# Design review: a nanobody against 3-hydroxyacyl-[acyl-carrier-protein] dehydratase

The target is a gammaproteobacterial 3-hydroxyacyl-[acyl-carrier-protein] dehydratase, an enzyme of fatty acid synthesis. The site spans several strands and neighboring loops, mixing charged and nonpolar side chains.

Target sequence: MVLERVVTIDPGHPALAGHFPGHPVVPGVLILGEVMNAIEAGLPNPVVSIPRVKFLSPLRPGEPVCIRIEPQEKGRVAFTCMAGVRRVAAGVMEIDASARAGSGGP

Starting nanobody (VHH): QVQLVESGGGLVQAGGSLRLSCTASGYSNPFLLMAWYRQAPGKERELVAAISSAGYTEYADSVKGRFTISRDNTKNTVSLQMDSLKPEDTAVYYCNAEPTNPRTGRLEDFWGQGTQVTVSS

Structure prediction before any mutation:
Amino acid sequence: MVLERVVTIDPGHPALAGHFPGHPVVPGVLILGEVMNAIEAGLPNPVVSIPRVKFLSPLRPGEPVCIRIEPQEKGRVAFTCMAGVRRVAAGVMEIDASARAGSGGP
Amino acid sequence: QVQLVESGGGLVQAGGSLRLSCTASGYSNPFLLMAWYRQAPGKERELVAAISSAGYTEYADSVKGRFTISRDNTKNTVSLQMDSLKPEDTAVYYCNAEPTNPRTGRLEDFWGQGTQVTVSS
């Protein structure tokens, strides 16, 4: 099952101050934070590690980015970030598959 | 294994229309990105149009307003409607798809065999 979520990093975000004045670029850590937010909003388990990430092109503030989440076996989640048809980032995160969300269920 | 099969090529007079279709198999999710490229003899392969799984599109300047890319995510099919064809559109047209590899998380590139489009003056 594939999950997709579109987010936009606010041009006024405090972490952008001082990064390439006049030509701001969203830091990779903010992009990864949005990926983790998308995973944890769509899946019951927390992210516990990032075995692989590749940043493929810079992302500008205000530019919408589509985060694609593709759950795998054994607690791995593939992710891809697209600005339009341009690839921004791709990789794999691990979730804690042994933890189960939901109290009171069987 | 991922397999892409193009159809719809042929011979057409200038000003005519063709619709190319490409059906992908061997991958159960919508492909991240599907695209049409073309290559004329002696030239480099060039992007014609691309469409993301979310429906964002991009077109080469030379085809804007004349070509329309579309996709059906439930069938992993991408189509290219080509209107107002010109002799310079003559080329082999290739379907391209880029899934995320579910085992490694890496992007992979898959190509069809190509379909010939010939536009006579």

Numbering runs sequentially along each chain, not by an antibody scheme. All structures and binding outcomes here are computed predictions, not measurements.

At the start, the binder's CDR1 hydrogen-bonds to target R68 and E70 and rests against V2, T80, M82 and V85. CDR2 meets target E4, G84 and V85, while CDR3 reaches target R52, T80, R87 and A90. Changes always name binder residues, and each variant is built on and compared with the baseline, the best design so far.

## 1. A54->L + P102->L

Against the starting baseline, A54->L + P102->L is predicted to bind better. In CDR2, A54 only grazes target E4, whereas leucine packs against E4 and C66. In CDR3, P102 trades a faint contact with target Q72 for a backbone hydrogen bond from L102 to target R52.

Binder F31, L32 and S53 gain contacts with target R68, while T100 loses its hydrogen bond to target T80 and R106 its packing on target R52. Fuller packing or a freer backbone could explain the gain, but neither change is isolated. Both carry forward.

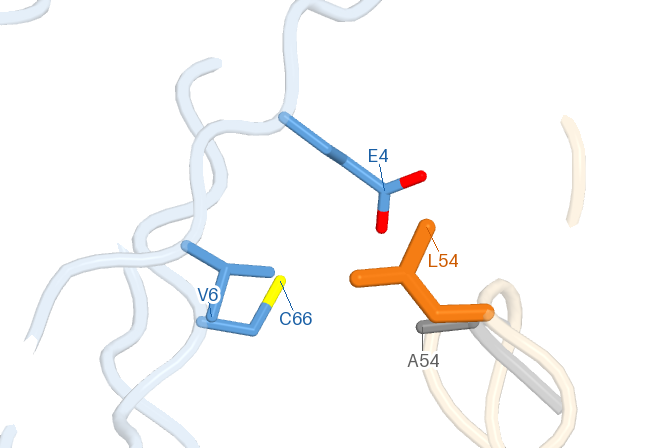
A54->L, with the old side chain gray, the new one orange, and target E4, V6 and C66 blue. Only one of the repeated predictions is pictured each time, with dashes for its possible hydrogen bonds; the text goes by what most predictions agree on, which may be fewer bonds.

## 2. T100->L + L102->A

T100->L + L102->A is expected to weaken binding. In CDR3, T100 hydrogen-bonds to target R68 and E70 and makes a backbone bond with R87. Leucine keeps most of the packing but none of these bonds. A102 lies against target Q72 and gives up the backbone bond to target R52.

A hydroxyl plausibly suits these charged neighbors better than a hydrocarbon, although either change could be responsible. The baseline stays.

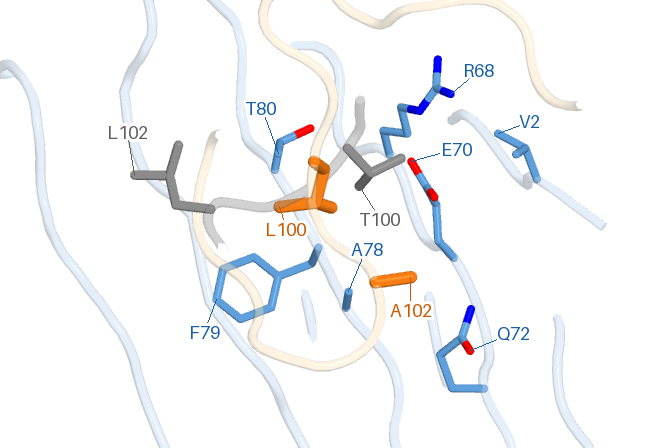
T100->L + L102->A beside target R68, E70, Q72 and T80.

## 3. A50->L + N101->V

With A50->L + N101->V, predicted affinity drops sharply. In the baseline, A50 of CDR2 brushes target V85, while N101 of CDR3 touches target A78 and hydrogen-bonds to the backbone of G91. The variant cannot be placed reliably on the target. Crowding by leucine and valine's lack of a polar group are possible causes, and neither change is kept.

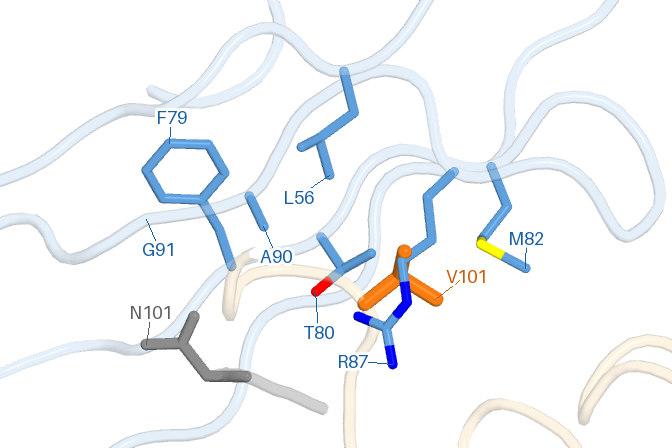
N101->V laid onto the baseline pose, near target T80, A90 and G91.

## 4. P99->W

P99->W moves predicted binding upward. This CDR3 position loses its backbone hydrogen bond to target R87, and the tryptophan finds no lasting target contact. Elsewhere, hydrogen bonds form from binder Y27 to target R68, T100 to target T80, and R103 to target R76, the last involving backbone. Binder F31, S53 and T100 lose theirs to target R68.

The benefit therefore seems indirect, perhaps a reshaping of CDR3. W99 joins L54 and L102 in the baseline.

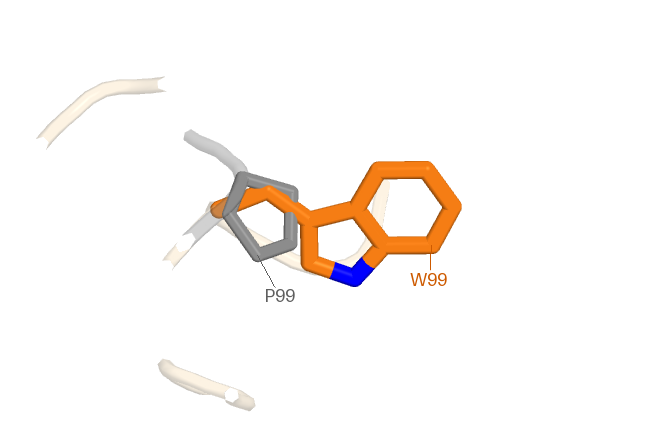
P99->W, with no target residue near enough to draw.

## 5. L33->R + T57->S

In the L33->R + T57->S variant, the modelled association is weaker than in the baseline. L33 in CDR1 packs against target V85. Arginine instead reaches target M82 and R87 and hydrogen-bonds to the V85 backbone, but brings its positive charge close to that of R87. Position 57 in CDR2 only skims target V85 either way.

Charge repulsion is a reasonable suspect, though it is not tested alone. Both changes are dropped.

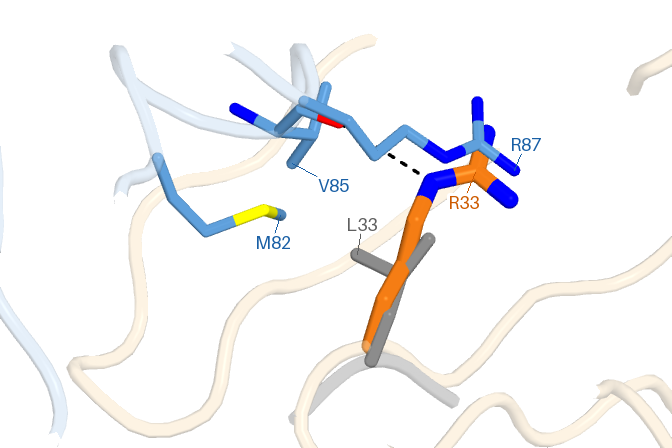
L33->R beside target M82, V85 and R87.

## 6. Y27->M

The Y27->M variant is predicted to bind less tightly than the baseline. Y27 in CDR1 lies against target E70 and hydrogen-bonds to both R68 and E70. Methionine holds no consistent contact, and binder N29 stops packing against target M1. This charged pair appears to favor tyrosine's ring and hydroxyl over a flexible nonpolar chain, so Y27 stays.

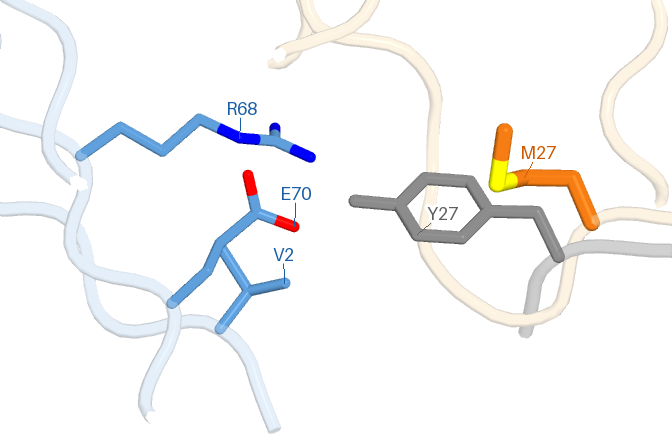
Y27->M beside target V2, R68 and E70.

## 7. L32->N + R106->E

Compared with the baseline, L32->N + R106->E is computed to bind worse. In CDR1, L32 covers target R68, T80 and M82; asparagine adds hydrogen bonds to the first two but leaves M82, which binder L33 now touches. In CDR3, E106 replaces a like-charge approach to target R52 with salt bridges to target R52 and K54.

These contacts look favorable and do not explain the result. The cost of stripping water from the new polar groups may contribute. Neither change is kept.

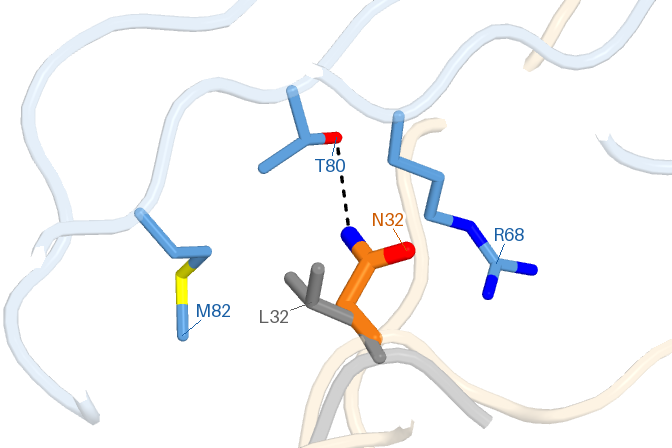
L32->N beside target R68, T80 and M82.

## 8. E98->Q + L102->P

E98->Q + L102->P is expected to leave binding about as it is. In CDR3, the salt bridge from E98 to target R87 becomes a neutral hydrogen bond. L102 rests on target E70 and Q72 in this baseline, and proline does the same, although binder R103 loses its backbone bond to target R76.

Unless the changes offset each other, neither the charge at 98 nor leucine at 102 seems essential. The baseline stays.

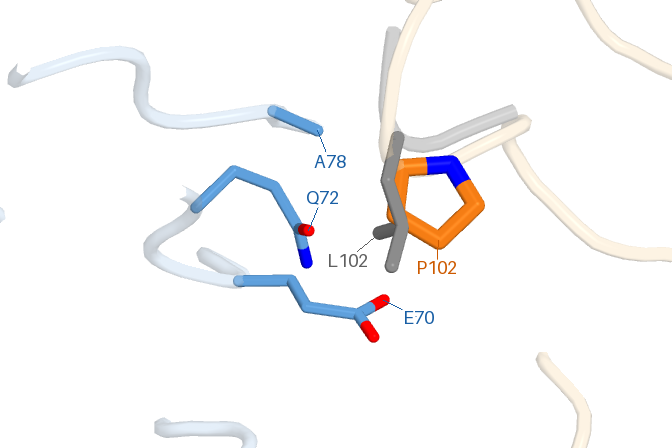
L102->P beside target E70, Q72 and A78.

## 9. Y56->N

With Y56->N, predicted affinity is essentially flat. Both side chains at this CDR2 position sit against target G84. Glycine offers little beyond backbone to pack on, which may be why a smaller residue serves as well as a ring. The baseline keeps Y56.

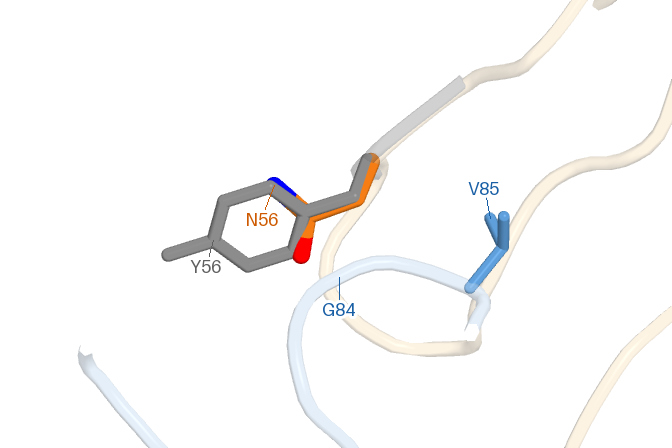
Y56->N beside target G84 and V85.

## 10. P30->I + S53->L

P30->I + S53->L sends predicted binding steeply downward. In the baseline, P30 of CDR1 makes a backbone hydrogen bond to target R68, and S53 of CDR2 hydrogen-bonds to target E4. No dependable binding arrangement emerges for the variant. Removing proline may loosen CDR1, and leucine adds bulk without replacing serine's hydroxyl, but the effects cannot be separated. Both changes are discarded.

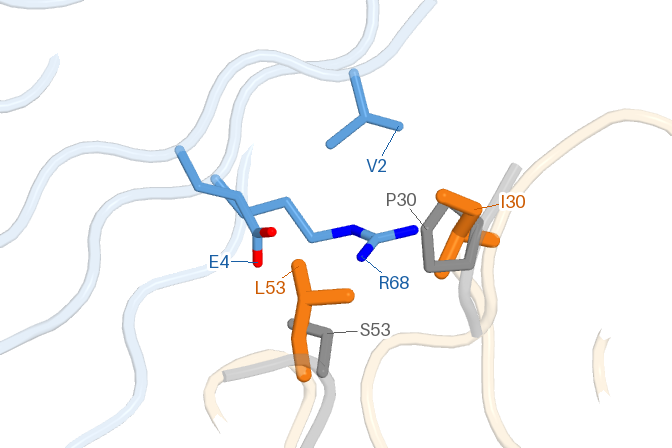
P30->I + S53->L laid onto the baseline pose, near target V2, E4 and R68.

## 11. Y56->W

In the Y56->W variant, modelled binding is about as strong as in the baseline. Tryptophan meets target G84 just as tyrosine does and finds no new partner. Together with the asparagine result, this suggests that position 56 tolerates a wide range of sizes. Y56 remains.

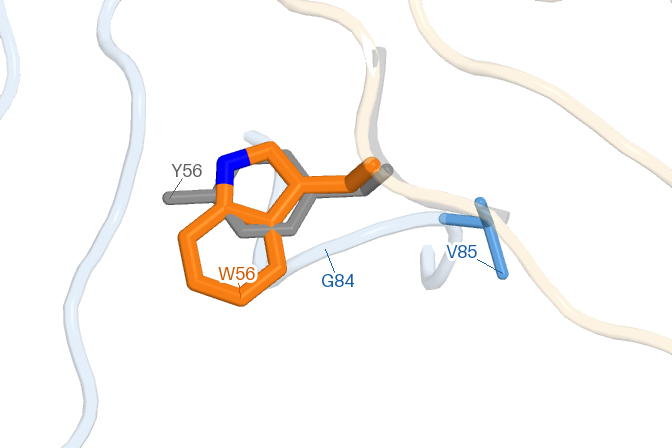
Y56->W beside target G84 and V85.

## 12. S53->N

The S53->N variant is predicted to bind far less tightly than the baseline. Asparagine still hydrogen-bonds to target E4, and the losses appear in CDR1: Y27 no longer packs against target E70, and N29 loses its packing and hydrogen bond with target M1. Accommodating the longer side chain may shift the binder enough to loosen that loop. S53 stays.

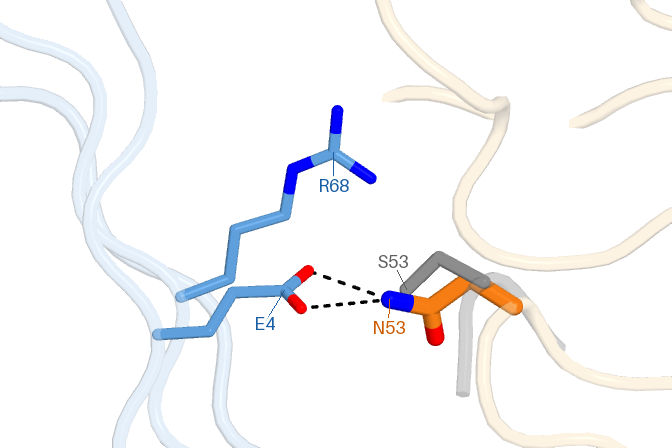
S53->N beside target E4 and R68.

## 13. S53->K + L54->I

Relative to the baseline, S53->K + L54->I is computed to bind far worse. The binder adopts a different pose, and these CDR2 residues leave target E4 and C66. K53 forms a salt bridge with target E40 and contacts M36 and V47, while I54 lies against target M36, V48, S49 and I50.

Lysine might look like a natural partner for target E4, but it may be too long for serine's place. Its effect is not isolated, and neither change is kept.

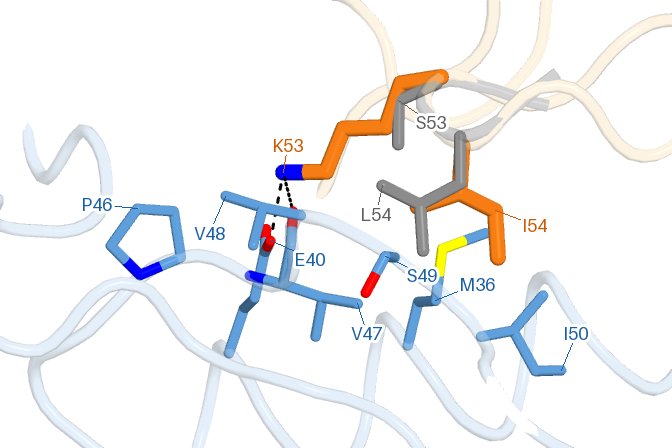
S53->K + L54->I, with the old binder laid onto the new pose, near target M36, E40, V47 and I50.

## 14. E98->D

E98->D is expected to weaken binding greatly. Aspartate preserves the CDR3 salt bridge to target R87, yet binder Y27 loses its packing on target E70, and N29 its hold on target M1. The shorter side chain may pull the binder out of position to reach its partner. Since glutamine is tolerated in variant 8, length appears to matter more than charge. E98 stays.

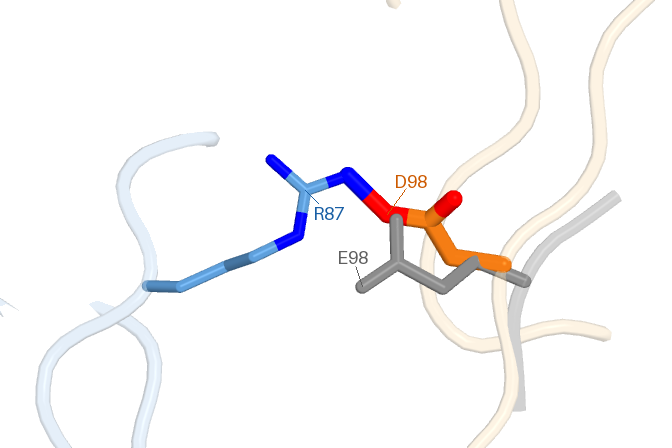
E98->D beside target R87.

## 15. T57->I + E98->H

With T57->I + E98->H, predicted affinity falls sharply. In the baseline, T57 has only a glancing contact with target V85, and E98 pairs with target R87. The variant yields no trustworthy pose to inspect. Histidine lacks glutamate's shape and flexibility, which fits the other results at 98, but isoleucine at 57 may also contribute. Both changes are dropped.

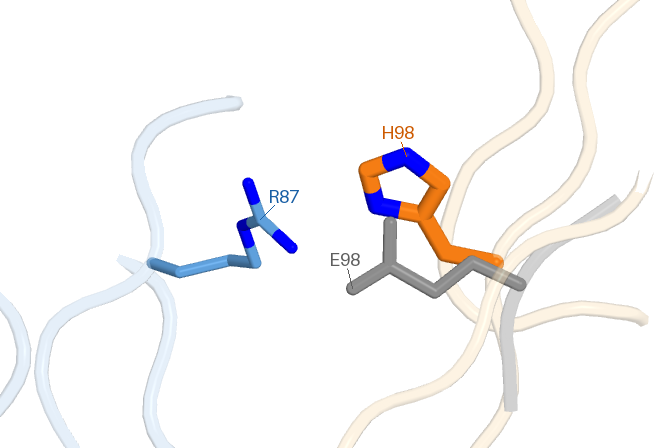
E98->H beside target R87.

## 16. S52->R

S52->R shifts predicted binding strongly downward. Binder S52 in CDR2 lightly touches target G84 and V85, and with arginine there the binder's placement becomes uncertain. A long, positive side chain may crowd this target loop or be repelled by nearby target R86 and R87. Light contact need not mean spare room, and S52 is retained.

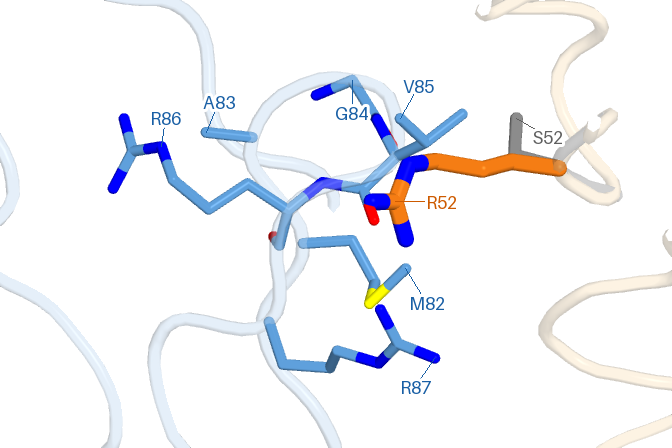
S52->R laid onto the baseline pose, near target G84, V85, R86 and R87.

## The resulting design and what the target favors

The best design is variant 4, carrying A54->L + P99->W + P102->L. It is predicted to bind far better than the start, with a confidently modelled interface.

Final sequence: QVQLVESGGGLVQAGGSLRLSCTASGYSNPFLLMAWYRQAPGKERELVAAISSLGYTEYADSVKGRFTISRDNTKNTVSLQMDSLKPEDTAVYYCNAEWTNLRTGRLEDFWGQGTQVTVSS

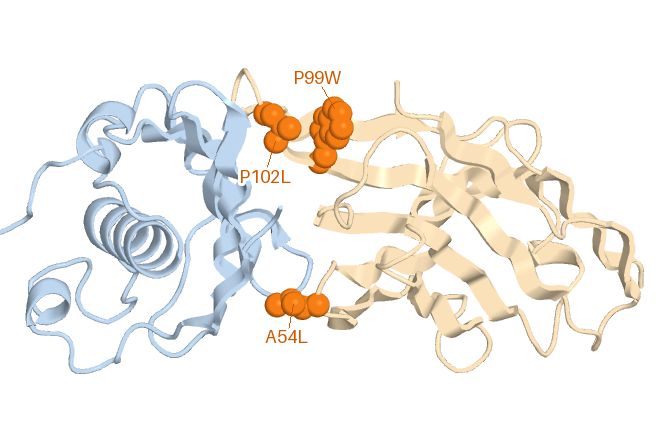
The whole final complex, with the target pale blue, the binder pale orange and the side chains changed from the start as orange spheres.

The predictions favor a binder that engages target R68 and E70 through CDR1, with hydrogen bonds from Y27, N29 and the P30 backbone. Beside these, nonpolar L32 and L33 cover target M82 and V85. In CDR2 they favor a small hydroxyl at 53 for target E4, with leucine at 54 against target E4 and C66. In CDR3 they favor a polar side chain of glutamate's length at 98 for target R87, threonine at 100 for target T80, and tryptophan over proline at 99. Positions 56 and probably 102 allow some latitude. The preferences at 30, 32, 33, 54 and 100 rest on paired changes and are less certain, and N29 is untested.

The predictions argue against enlarging binder S53, placing arginine at 52, shortening E98 or removing the hydrogen bonds of Y27, and more tentatively against positive charge near target R87. A salt bridge or hydrogen bond that is kept or added does not by itself secure predicted binding, so each change needs checking against the whole interface, especially CDR1.